Tuning a minibinder against a WXG100 family protein

The starting design is a 67-residue minibinder of two helices joined by a loop, lying along a WXG100 family type VII secretion target from Actinocorallia.

Target: MAPTSGADRAKMAQAASQIEDAANDIRGMQTGLNGRKGAMMEGWVGNASLAFNKVFTEFDQAFRTTLEQLDKIHEKLVDNRIRYEANEDQTQADIQRLNALLNN

Starting design: SKKEKKVAKLFKKHTKKREKLVKVGESLQKLIDNDDDDEDILKTAFKVIKILLEIIKLFKKLEKVMA

Co-folded model of the target and the binder:
Amino acid sequence: MAPTSGADRAKMAQAASQIEDAANDIRGMQTGLNGRKGAMMEGWVGNASLAFNKVFTEFDQAFRTTLEQLDKIHEKLVDNRIRYEANEDQTQADIQRLNALLNN
Amino acid sequence: SKKEKKVAKLFKKHTKKREKLVKVGESLQKLIDNDDDDEDILKTAFKVIKILLEIIKLFKKLEKVMA
């Protein structure tokens, strides 16, 4: 298992934030596609309509499951960072920042 | 019809991408459940994001063909 440095953890926290932002952007795109589904199907009937509904439903289900997984990554990486910082690094800046929040 | 053939081809591409998304998602879930290496989790998460964006692109193309 490779060791993790403080600089690497900061980059991993940034990457986790980028994943969260991308997941939110993709949710917006999915909502937009759901809103356009009716227009896309306008004039389509029979087997083609059934096939499209099946594809769209499978896509929606897979997206929902996968986006939930991405949400858990941010929580997991943030929780690990807090434990790591509490055990290895007690900087005066972090202490002063916490005291400022508690006093205001 | 020619239009229906284009739609059917795009449906096959969607199905293949969905299957890949499920497989990569299962790998991601195992990494999360096992509390695996953070770098491997992030790499797999970005791969998932890439596949999600590819599927969205296919739906935009499908929208154009169906119009």

The binder's first helix runs from target Trp44 past Val55 and Glu58 to Ile73. Its second lays mostly hydrophobic side chains against target residues including Ile19, Ile26, Phe63 and Phe52. All structures are computed, and each substitution's effect is inferred from those models rather than measured. Substitutions are in the binder, and each mutant is made from and compared with the best design so far.

What happens when Leu21 changes to Gln?

Prediction: Predicted binding is essentially unchanged, and the starting design stays. Leu21 in the first helix rests against target Ala62, Phe63 and Thr66, whereas Gln hydrogen-bonds to Thr66. The polar contact may offset the lost packing.

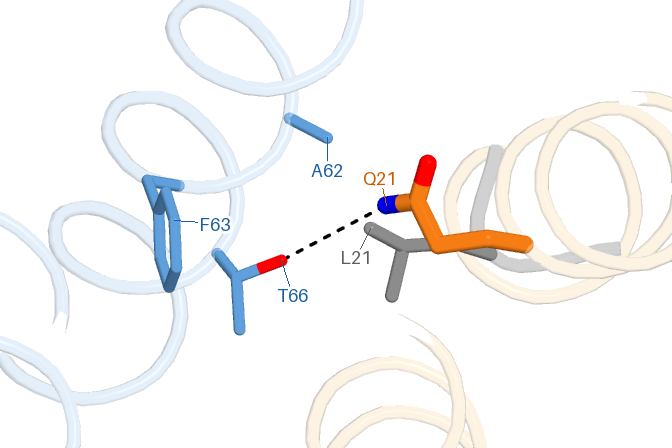
Leu21 to Gln beside target Ala62, Phe63 and Thr66, with the old side chain gray, the new one orange and target residues blue. Only one of the repeated predictions is pictured each time, with dashes for its possible hydrogen bonds; the text follows the consensus of the predictions, so the two can differ.

What about Asp36 to Ala together with Lys61 to Glu?

Prediction: The calculation favors this mutant, which becomes the best design so far. Neither original residue has a lasting target contact. Ala36 in the loop only grazes target Lys76, and Glu61 in the second helix still has no partner, so the contacts do not explain the gain.

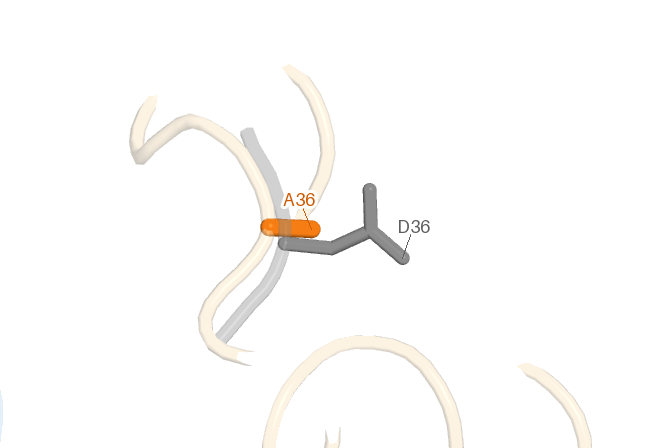
Asp36 to Ala, with no target residue near enough to draw.

How does the binder fare with Ile32 to Phe and Glu63 to Ile?

Prediction: Predicted binding is much weaker, and the pair is dropped. Binder Ile32 ordinarily touches target Ile73, while Glu63 lies against target Met40 and forms a salt bridge with Arg36. Crowding by Phe or loss of that bridge might contribute, but the mutant has no reliable pose to show which.

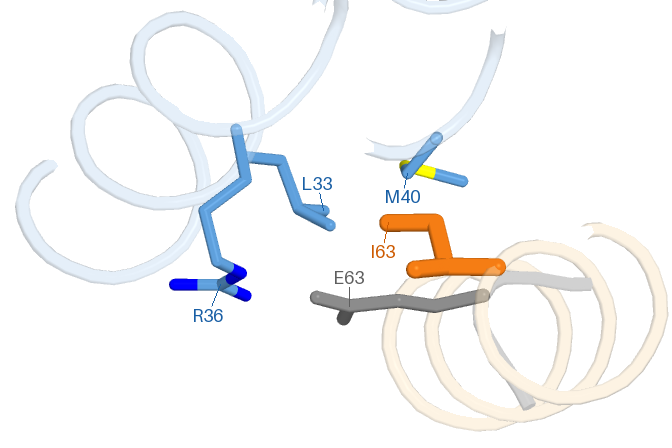
Glu63 to Ile, overlaid on the earlier pose near target Leu33, Arg36 and Met40.

What follows from Arg18 to Tyr with Met66 to Lys?

Prediction: Predicted binding stays about level, so neither is kept. Tyr18 gives up the salt bridge to target Glu58 but packs against Glu58 and Ala62. Near the binder's C-terminus, Lys66 loses methionine's contacts with target Met40 and Phe52, still touches Trp44 and hydrogen-bonds to the Glu42 backbone. These exchanges may balance.

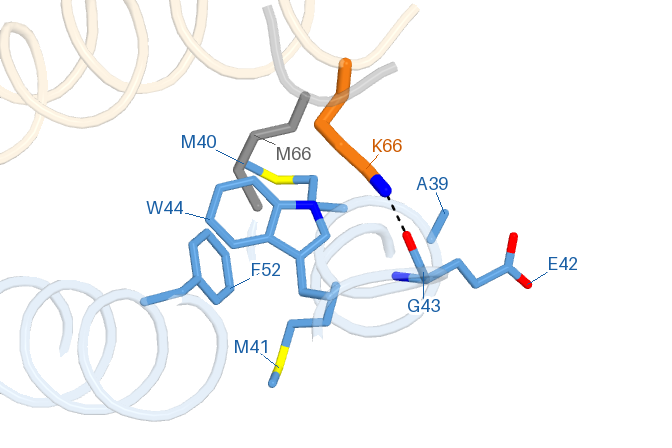
Met66 to Lys near target Met40, Glu42, Trp44 and Phe52.

What does Ile55 to Phe do?

Prediction: It is predicted to impair binding severely, and Ile stays. Both side chains reach from the second helix to target Phe59 and Phe63, but in the mutant the bridge from binder Arg18 to target Glu58 disappears. The larger ring may disturb the fit around it.

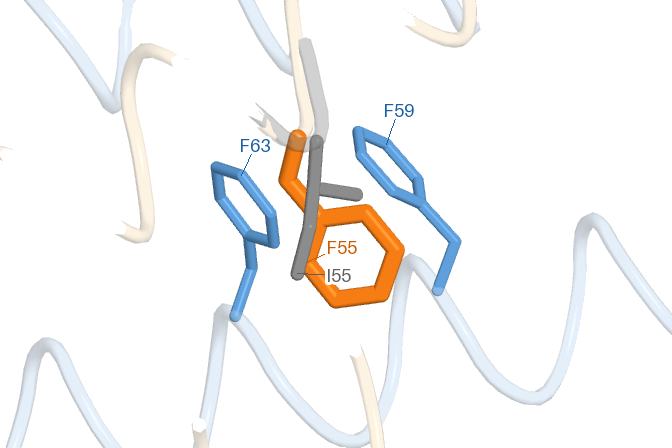
Ile55 to Phe beside target Phe59 and Phe63, with the old binder overlaid on the new pose.

What is the effect of Ile41 to Trp plus Phe59 to Val?

Prediction: The calculation strongly disfavors the pair, which is discarded. Binder Ile41 normally meets target Ile73, and binder Phe59 sits among target Leu33, Val55, Phe56 and Phe59. Trp could crowd one site and Val leave a cavity at the other, though no dependable pose emerges to test either idea.

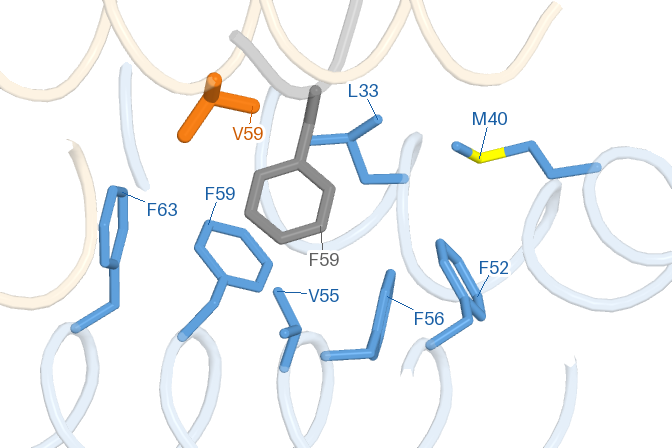
Phe59 to Val, overlaid on the earlier pose among target Leu33, Val55, Phe56 and Phe59.

How do Arg18 to Leu and Leu21 to Lys perform together?

Prediction: Predicted binding is greatly reduced, and both are set aside. Leu18 touches target Glu58 without a salt bridge, while Lys21 packs against Ala62, which Leu21 only brushes in the best design so far. The Tyr18 mutant copes without that bridge, so a charge beside a largely nonpolar patch is a plausible, unproven cause.

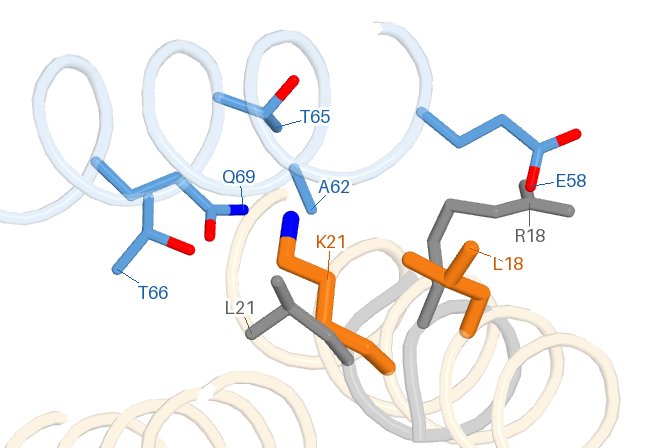
Arg18 to Leu and Leu21 to Lys near target Glu58, Ala62 and Thr66.

What if Leu52 changes to Phe?

Prediction: Predicted binding is far weaker, so Leu remains. Midway along the second helix, Phe keeps leucine's contacts with target Ile26, Phe63 and Thr66 and adds Phe59. However, binder Leu53 and Ile56 lose Ile26, and Ile55 loses Phe63. The rigid ring may hold its neighbours off the target.

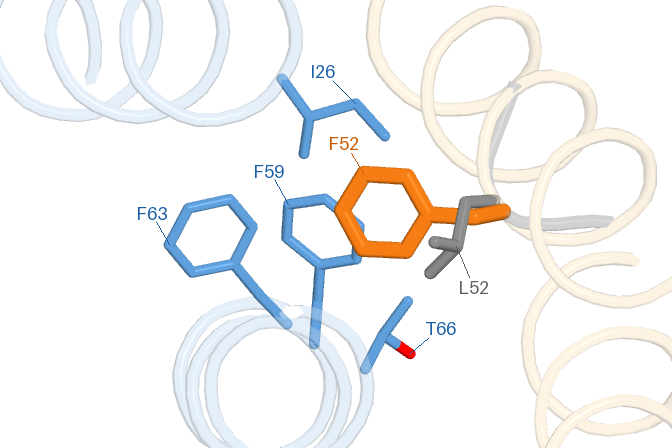
Leu52 to Phe among target Ile26, Phe59, Phe63 and Thr66, with the old binder overlaid on the new pose.

What if Leu52 changes to Met?

Prediction: Predicted binding is improved, making this the best design so far. Met retains target Ile26, Phe63 and Thr66 and also reaches Leu67. Its flexible, unbranched chain probably extends into space that leucine leaves empty and a ring fits poorly.

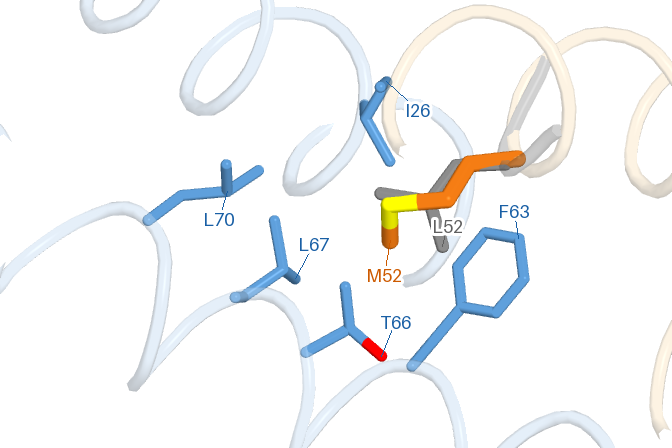
Leu52 to Met among target Ile26, Phe63, Thr66 and Leu67.

What comes of Phe11 to Ile with Met66 to Lys?

Prediction: This mutant is heavily disfavored by the calculation and is not kept. Binder Phe11 covers target Ala51, Phe52 and Val55, but Ile reaches only Ala51. Lys66 keeps target Met40 and hydrogen-bonds to the Glu42 backbone, yet loses Trp44 and Phe52. Since an earlier mutant tolerates Lys66, the shorter Ile or the combined loss of packing may be responsible.

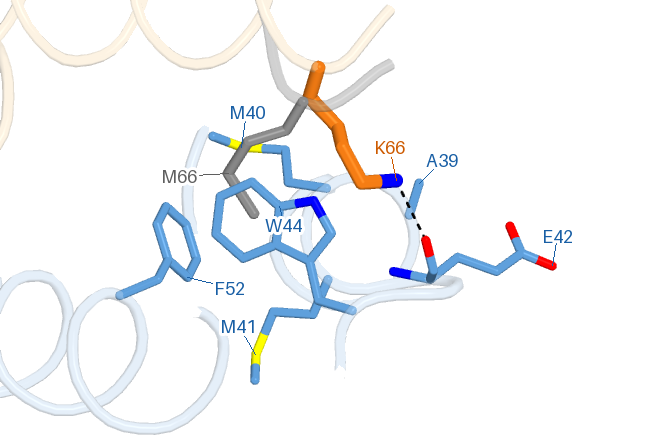
Met66 to Lys near target Met40, Glu42, Trp44 and Phe52.

How does Leu62 to Phe with Glu63 to Tyr compare?

Prediction: The calculation shows little preference, and neither is adopted. Phe62 adds target Trp44 to leucine's contacts with Met40 and Phe52. Tyr63 gives up the bridge to target Arg36 but packs more widely and hydrogen-bonds to the backbone of Leu33 and Lys37. This end of the second helix apparently has room for rings.

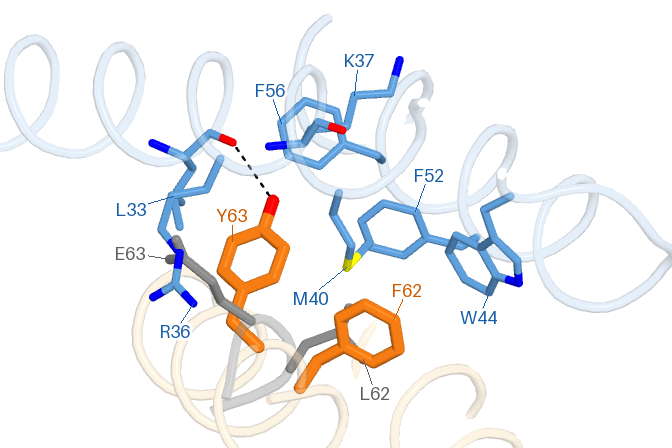
Leu62 to Phe and Glu63 to Tyr near target Leu33, Arg36, Met40, Trp44 and Phe52.

What happens with Ile32 to Leu?

Prediction: Predicted binding is about the same, and Ile stays. Late in the first helix, both residues touch target Ile73, and Leu adds a backbone hydrogen bond to Lys76. Their similar size and hydrophobicity probably make them interchangeable here.

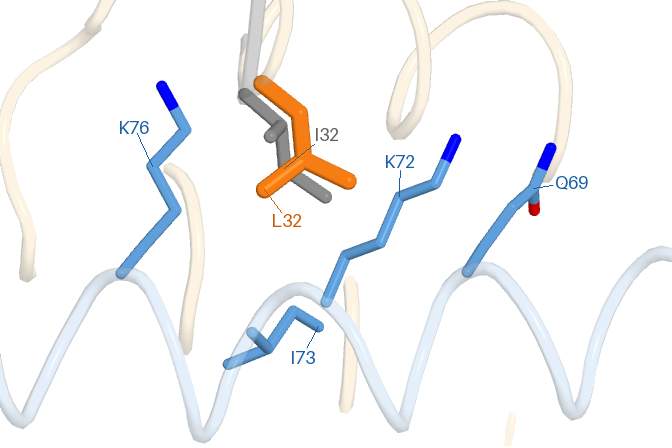
Ile32 to Leu beside target Ile73 and Lys76.

What about Phe11 to Met?

Prediction: Predicted binding hardly changes, so Phe is retained. Met covers the same target residues, Ala51, Phe52 and Val55. Set beside the shorter reach of Ile, this suggests that spanning the patch matters more than having a ring.

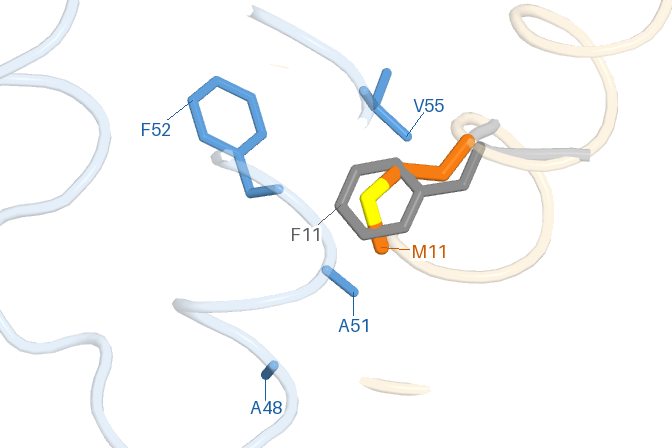
Phe11 to Met beside target Ala51, Phe52 and Val55.

How does the binder respond to Leu42 to Ala and Met52 to Ile?

Prediction: The pair is predicted to impair binding greatly and is dropped. Binder Leu42 contacts target Met12, Ala15, Ile19 and Leu77, whereas Ala only skims the surface around Met12. Ile52 trades methionine's partners for target Leu70, and the whole binder shifts. Shortening both side chains may loosen its seating, but their effects cannot be separated.

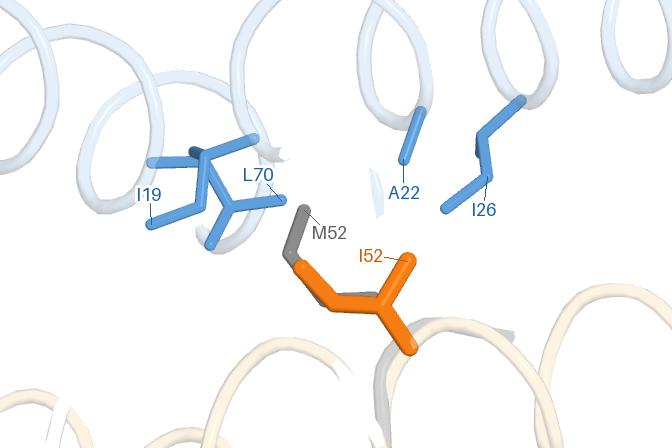
Met52 to Ile near target Ile19, Ala22, Ile26 and Leu70, with the old binder overlaid on the new pose.

What does Arg18 to Gln do?

Prediction: Predicted binding is effectively unchanged, and Arg stays. Gln loses the salt bridge but touches target Glu58 and Phe59 and hydrogen-bonds to the backbone of Val55 and Phe59. The bridge seems replaceable when other contacts compensate.

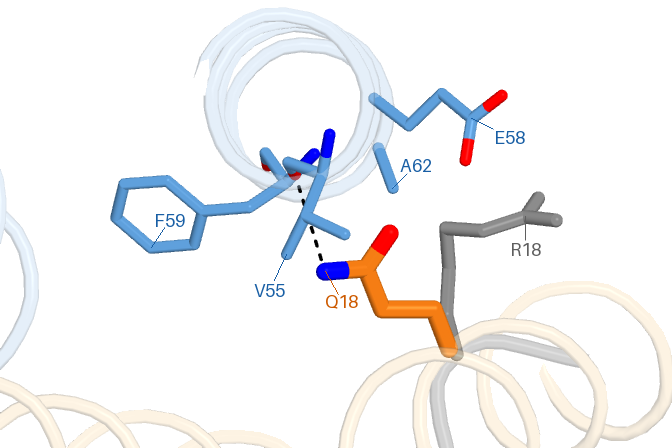
Arg18 to Gln near target Val55, Glu58 and Phe59.

What results from His14 to Ile with Leu42 to Ile?

Prediction: Predicted binding is stronger, and both are carried forward. Binder Ile14 still packs against target Val55, although histidine's hydrogen bond to that residue's backbone and its contact with Phe59 are gone. Ile42 keeps all of leucine's partners. A better hydrophobic fit is possible, but the contacts single out neither substitution.

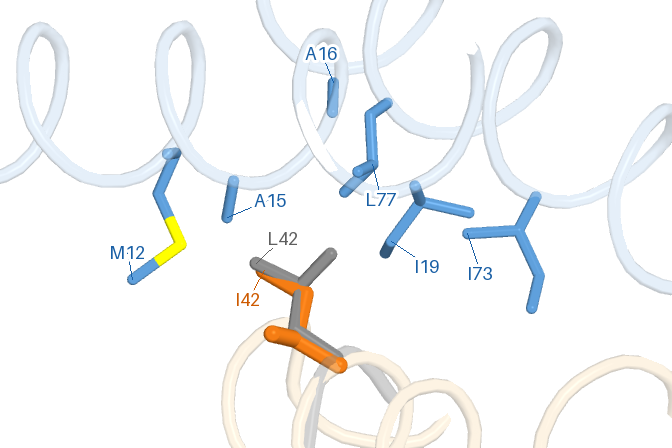
Leu42 to Ile among target Met12, Ala15, Ile19 and Leu77.

This mutant is the best design overall, combining His14 to Ile, Asp36 to Ala, Leu42 to Ile, Leu52 to Met and Lys61 to Glu. Its interface is modelled with confidence, and its predicted binding is far stronger than the starting design's.

Final design: SKKEKKVAKLFKKITKKREKLVKVGESLQKLIDNDADDEDIIKTAFKVIKIMLEIIKLFKELEKVMA

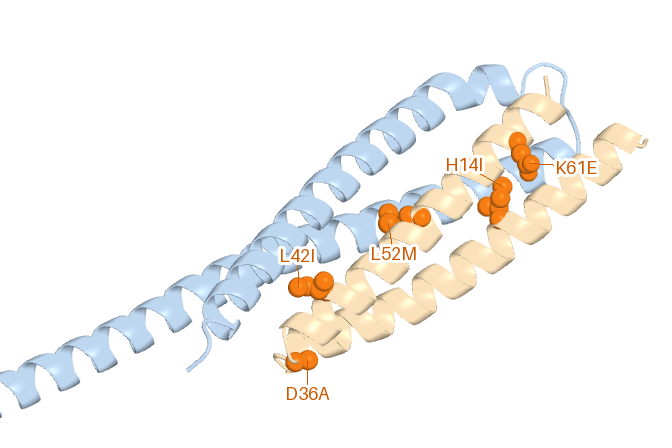
The final complex, with the target pale blue, the binder pale orange and side chains that differ from the start as orange spheres.

The predictions favor a long hydrophobic face with carefully sized side chains. At its centre, they prefer flexible Met at binder position 52, reaching target Ile26, Phe63 and Leu67, and Ile over Phe at 55. Binder Ile42 against target Met12, Ile19 and Leu77, and binder Phe59 against target Leu33 and Phe56, also appear to carry the interface, though they are tested only in paired substitutions. On the first helix, Phe or Met suits position 11, Ile is accepted at 14, and Ile or Leu suits 32.

The binder's salt bridges from Arg18 and Glu63 seem negotiable when other contacts replace them. The clearest thing to avoid is Phe at 52 or 55. Shortening the hydrophobic side chains at 11, 42, 52 or 59, adding large rings at 32 or 41, and placing Lys at 21 also call for caution, since each appears in a strongly disfavored pair.